# Side-chain changes in a minibinder against a metal-binding protein

The starting design was a helical minibinder of 81 residues, and its target was a metal-binding protein, or possibly one domain of it.

Target: MKKQELIHLHGLLAEVRKQCEFWDEDIDLDAYEELGVKPTSIHKSKTDHKAAVFKLTDGITEPMDESESEPLAPTAD

Starting design: SVERKARALREAVATATVLLRRGEATARDLEETTDLFMDLLREDPELAVRIGREFFREVMKLSKESLEIVVPRIMSTVANN

The predicted pose of the binder on its target:
């Protein structure tokens, strides 16, 4: 994919992420935030934006199964 | 052509939105719309996002399950390119 395609997709997925936070879930986006790459980071490389897109999608899809990660086991830790 | 892809995506978005609101959208409906979005994205990213934003907005309003179909489909396309 070209850099511009990834930047636009990154921006769209950032909007998706905001909606997921609105739903009632704490999304784990620490890995995404650690990259320091935002949709507006036009100086960052194509590879940086691709990594950001992957980390962002991991955060979006993972919190939606937080009950799955805590199904029966106590999570008192 | 960009115009033909944009028309196809608009039609797919309109159809998928109706089906999503009725709870009748299948995984195939969502995947086909997603594929058209990605196809247009390669030619005109701004237009693709403009049209596709409506589809993603409806997916996000309606179900986590629909999002779990659409997002991985996008990522498979990204990973292969």
């Amino acid at each position: 994919m070209k850099k511009q395609e990834l930047i636009h997709l990154h921006g769209l997925l950032a909007e998706v992420r905001k909606q997921c936070e609105f739903w009632d879930e704490d999304i784990d986006l620490d890995a995404y935030e650690e990259l320091g790459v935002k949709p507006t980071s036009i100086h960052k490389s194509k590879t940086d934006h691709k990594a950001a897109v992957f980390k962002l999608t991991d955060g979006i899809t993972e919190p939606m199964d937080e009950s799955e990660s805590e199904p029966l086991a106590p999570t008192a830790d | 052509s960009v115009e033909r892809k944009a028309r196809a995506l608009r039609e797919a978005v309109a159809t998928a939105t109706v089906l999503l609101r009725r709870g009748e959208a299948t995984a195939r409906d969502l995947e086909e719309t997603t594929d058209l979005f990605m196809d247009l994205l390669r030619e005109d990213p701004e237009l693709a996002v403009r049209i596709g934003r409506e589809f993603f907005r409806e997916v996000m309003k309606l179900s986590k399950e629909s999002l779990e179909i659409v997002v991985p489909r996008i990522m498979s396309t990204v990973a292969n390119n």

All structures and binding changes here were computed by a structure prediction model, and none was measured.

Three binder helices lay against the target. From helix 2, Phe37 touched target Leu9 and Leu12. Helix 3 set Phe56 and Met60 along target Leu12, Val16, Gln19 and Trp23, while Arg53 formed a salt bridge with target Glu15. Helix 4 ran Leu67, Val71, Met75 and Val78 along the target helix bearing Phe54, Thr57, Thr61 and Met64.

## Round 1: F37V

F37V left predicted binding about the same and was set aside. In helix 2, phenylalanine had reached target Leu9 and Leu12, whereas the shorter valine made no consistent contact. That aromatic packing therefore seemed dispensable.

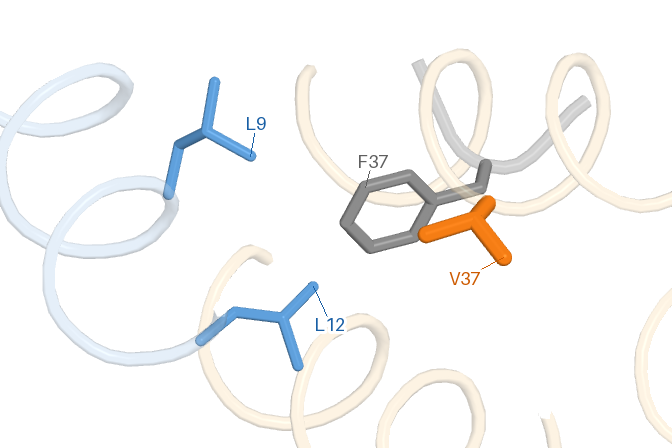
F37V beside target Leu9 and Leu12, with the old side chain gray, the new one orange and target residues blue. Here and below, any dashes link polar atoms that lie close in one sampled model; the text counts only contacts that most of the models share.

## Round 2: V71H

With V71H in helix 4, predicted binding was again little changed, and valine stayed. It had rested on target Thr57 and Thr61, but the histidine variant could not be placed reliably, so its contacts remained uncertain.

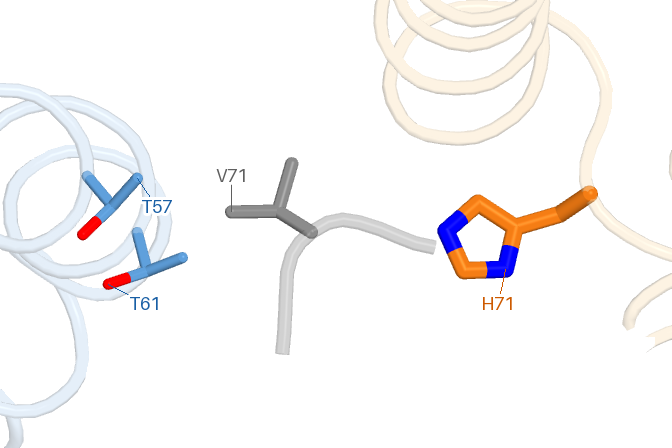
V71H laid onto the earlier design's pose, near target Thr57 and Thr61.

## Round 3: P72R

The P72R variant was predicted to bind far more tightly and became the working design. Proline had made no lasting contact, while arginine packed against target Thr61. Binder Leu41, Glu68 and Ala79 also gained contacts, although Leu67 and Met75 lost some.

Proline lacks the backbone amide hydrogen that helices use for hydrogen bonding. Removing it from helix 4 may have mattered as much as adding arginine.

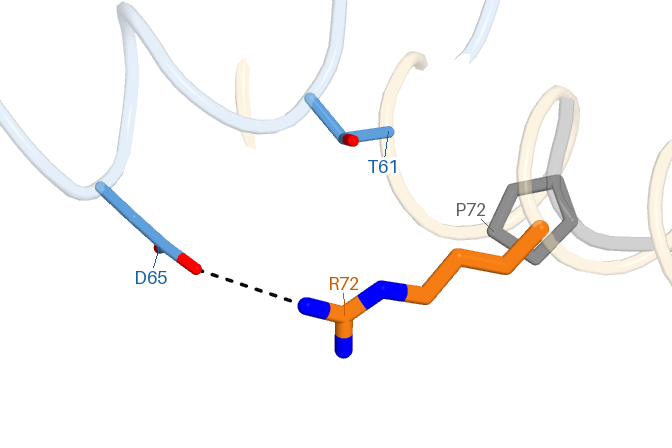
P72R with target Thr61 and Asp65.

## Round 4: R42F

R42F made little difference to predicted binding and was dropped. This helix 2 position traded packing on target Glu5 for packing on Met1, apparently an even exchange.

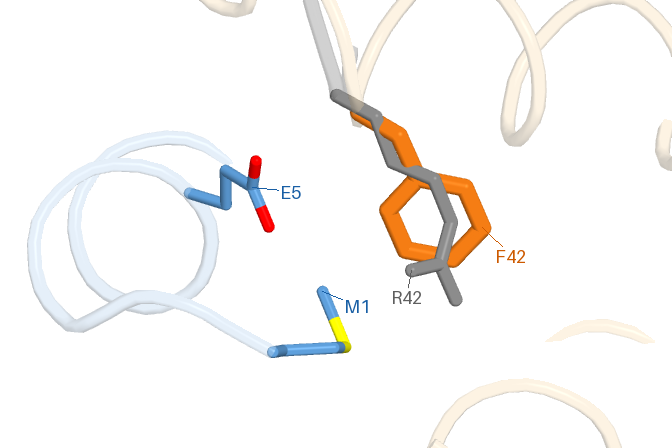
R42F near target Met1 and Glu5.

## Round 5: F56R

With F56R, the binder was predicted to bind more weakly, so phenylalanine was retained. Arginine still reached target Leu12 and Val16 from helix 3, but holding a charge against these nonpolar side chains probably cost favorable interactions with water. Contacts shifted elsewhere too, with binder Leu67 leaving target Ile60.

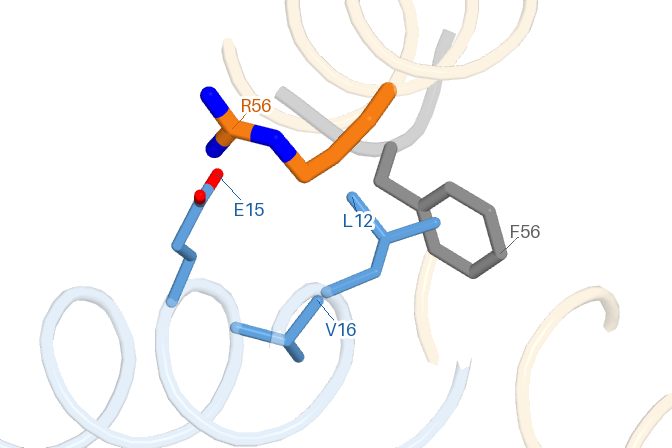
F56R with target Leu12, Glu15 and Val16.

## Round 6: M75R

M75R tightened predicted binding and was carried forward. In the working design, this helix 4 methionine had touched only target Thr57. Arginine packed on Phe54 and Thr57, hydrogen-bonded to Thr57 and formed a salt bridge with Asp58. Its long carbon stem and charged tip appeared well suited to this mix of aromatic, polar and acidic neighbors.

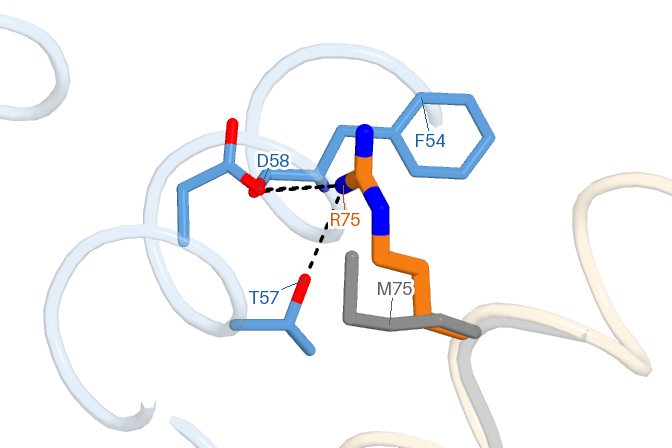
M75R with target Phe54, Thr57 and Asp58.

## Round 7: M60V/V78F

The double mutant M60V/V78F was predicted to bind far more weakly and was discarded. In helix 3, Val60 kept methionine's partners, target Val16, Gln19 and Trp23, and added a backbone hydrogen bond to Trp23. Near the end of helix 4, Phe78 kept target Met1 and Phe54 but exchanged Lys50 for Leu6 and Val53, while neighboring binder Ala79 came off Phe54.

The ring may have crowded that corner, or the branched valine may have suited its helix poorly. Neither mutation was tested alone.

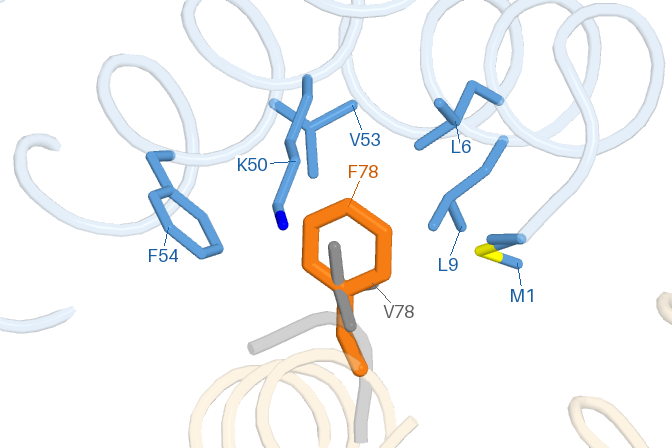
V78F among target Met1, Leu6, Leu9, Lys50, Val53 and Phe54.

## Round 8: L41D/R75I

Predicted binding weakened with L41D/R75I, and neither mutation was kept. In helix 2, Asp41 replaced leucine's packing on target Leu9 with packing and a hydrogen bond at His8. Ile75 still touched target Phe54 and Thr57 but lost arginine's hydrogen bond and its salt bridge to Asp58. Those losses plausibly contributed, though the second mutation and a shift in the binder's pose left the cause unresolved.

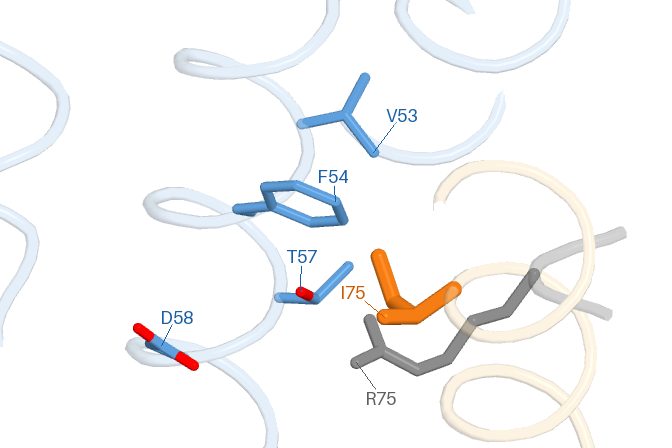
R75I with target Val53, Phe54, Thr57 and Asp58.

## Round 9: M60L

M60L was predicted to bind about as tightly as the working design, which kept methionine. Leucine covered the same target residues, Val16, Gln19 and Trp23, suggesting that a similarly sized nonpolar side chain could serve here.

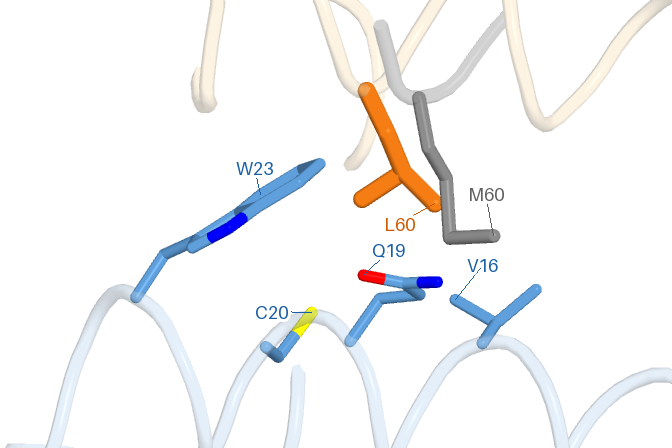
M60L beside target Val16, Gln19, Cys20 and Trp23.

## Round 10: P45Y

P45Y had no clear effect on predicted binding and was not adopted. At the start of helix 3, tyrosine retained proline's contacts with target Glu5 and His8 and added Gln4. Binder Glu46 meanwhile left target His8, so gains and losses may have balanced.

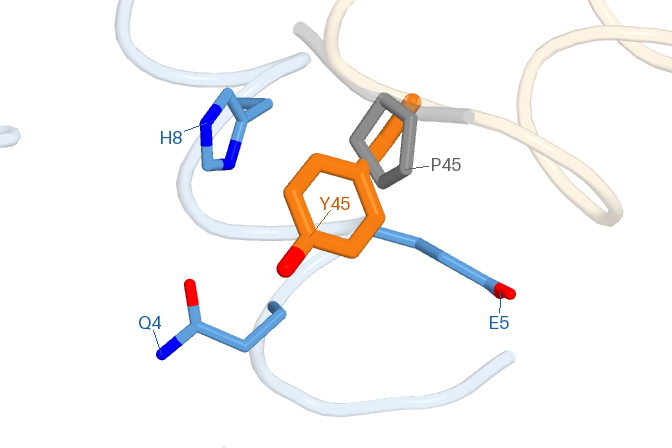
P45Y near target Gln4, Glu5 and His8.

## Round 11: F56M/E68K

Together, F56M/E68K gave tighter predicted binding, and both entered the working design. Met56 preserved phenylalanine's nonpolar packing on target Leu12 and Val16. In helix 4, Lys68 kept glutamate's contact with target Thr61, added Met64 and formed a salt bridge with Asp65. Binder Arg72 now paired with that aspartate as well.

Reversing a negative charge beside an acidic residue offered a plausible explanation, but the two mutations were never separated.

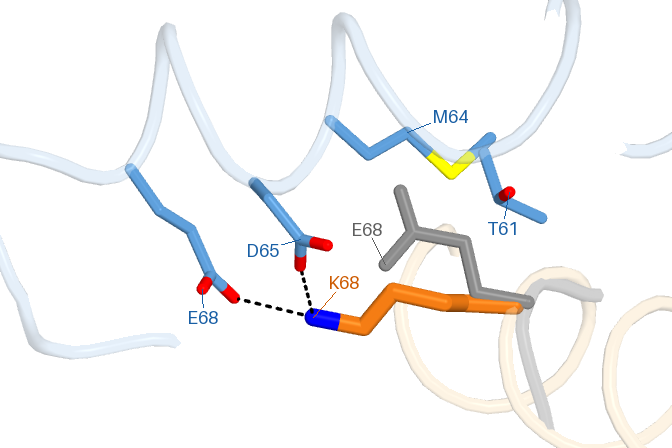
E68K with target Thr61, Met64, Asp65 and Glu68, the old binder laid onto the new pose.

## Round 12: V71L

The V71L variant was predicted to bind more tightly and became the working design. Leucine retained valine's contacts with target Thr57 and Thr61 and also reached Ile60. Histidine had brought no apparent gain here, so the benefit probably came from nonpolar reach and shape rather than size alone.

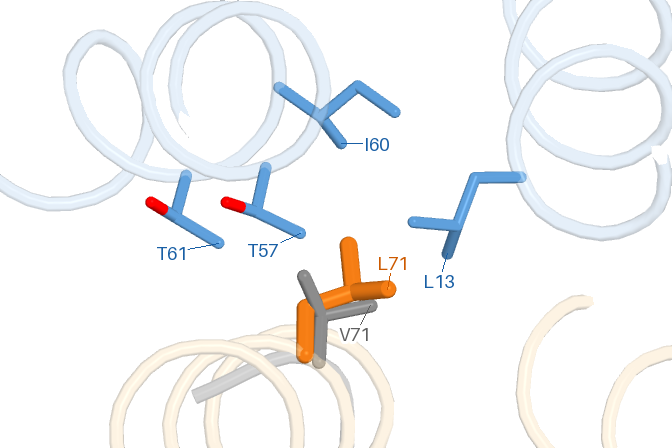
V71L among target Leu13, Thr57, Ile60 and Thr61.

## Round 13: R72G/R75M

R72G/R75M weakened predicted binding sharply, and both arginines were retained. Gly72 lost the packing on target Thr61 and the salt bridge to Asp65. Met75 touched target Phe54 and Thr57 but could not pair with Asp58. Losing two salt bridges likely mattered, and flexible glycine may also have loosened helix 4, though each mutation's share was unknown.

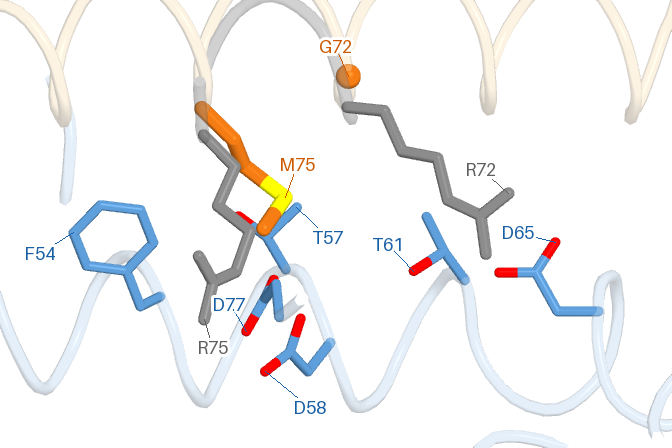
R72G and R75M with target residues including Phe54, Thr57, Asp58, Thr61 and Asp65.

## Round 14: R72K

Predicted binding held steady with R72K, and arginine stayed. Lysine reproduced both the packing on target Thr61 and the salt bridge to Asp65, suggesting that either long, positive side chain would do.

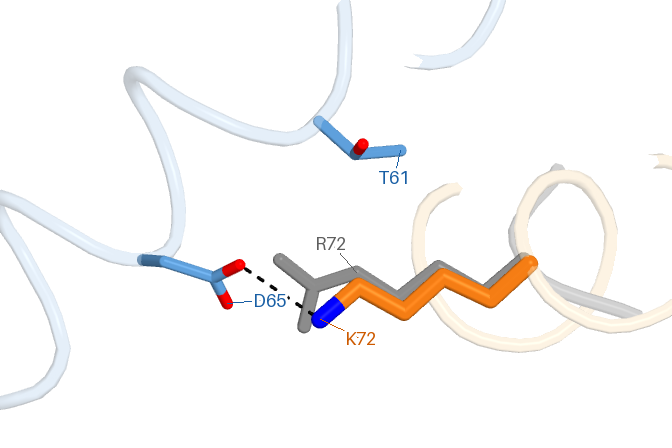
R72K beside target Thr61 and Asp65.

## Round 15: K64L

K64L was roughly neutral for predicted binding and was left out. In helix 4, leucine kept lysine's contact with target Met64 and replaced the salt bridge to Glu25 with packing. That bridge may have been worth little, or the new packing may have compensated.

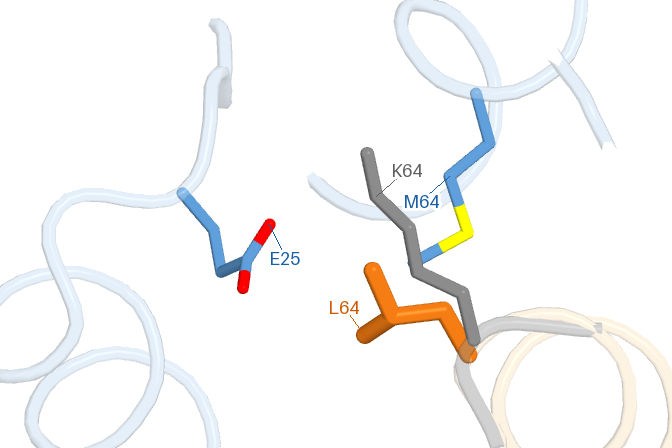
K64L with target Glu25 and Met64.

## Round 16: A79Y

A79Y brought no appreciable change in predicted binding, so alanine remained. Both side chains touched only target Phe54 from the end of helix 4, and binder Arg72 lost its packing on target Thr61. The larger ring seemed to offer no net advantage.

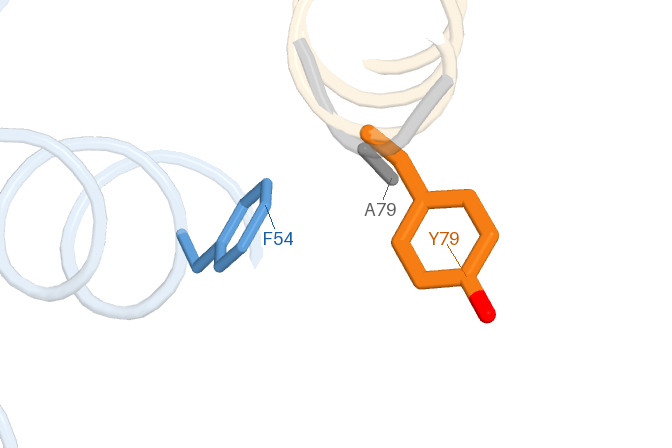
A79Y next to target Phe54.

## Round 17: L41I/E65S

The L41I/E65S variant was predicted to bind much like the working design and was not carried forward. Ile41 kept leucine's contact with target Leu9 and added Glu5. In helix 4, Ser65 removed a negative charge near target Glu68 but gave up packing on target Leu72. Any relief of repulsion may have been offset by lost contacts.

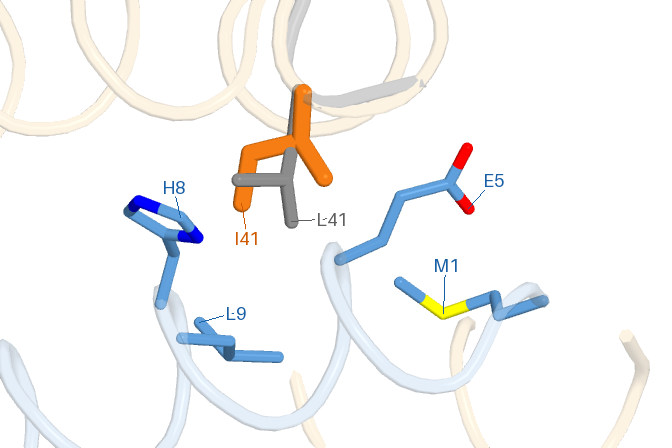
L41I near target Met1, Glu5, His8 and Leu9.

## The resulting design

The best variant overall came from round 12. It carried F56M/E68K/V71L/P72R/M75R and was predicted to bind far more tightly than the start, with a confidently modelled interface.

Final design: SVERKARALREAVATATVLLRRGEATARDLEETTDLFMDLLREDPELAVRIGREFMREVMKLSKESLKIVLRRIRSTVANN

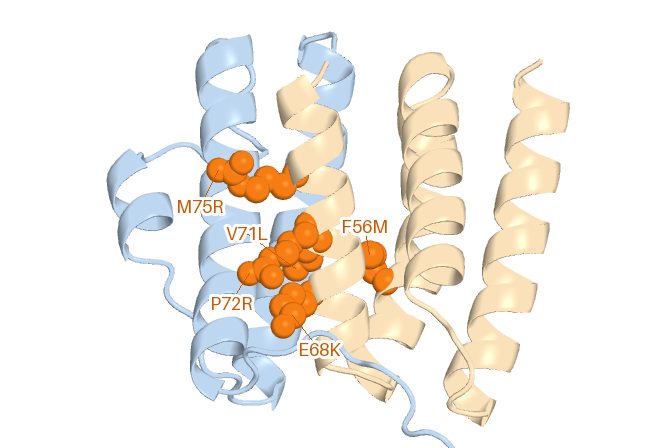
The final complex, with the target pale blue, the binder pale orange and side chains that differ from the start as orange spheres.

## What this target wants from a binder

The predictions favored long, positive side chains on helix 4 facing the target's aspartates: Arg75 at target Asp58, and arginine or lysine at binder position 72, probably helped by Lys68, at target Asp65. Among these charges, they favored Leu71 reaching target Ile60. On helix 3, they supported nonpolar cover for target Leu12, Val16 and Trp23, with methionine or phenylalanine at binder position 56 and methionine or leucine at 60.

Adding aromatic rings at binder positions 42, 45 or 79 brought no predicted gain. The predictions argued against arginine at 56, proline at 72 and removing the positive charges at 72 and 75 together. They also disfavored M60V/V78F and L41D/R75I, although only as pairs.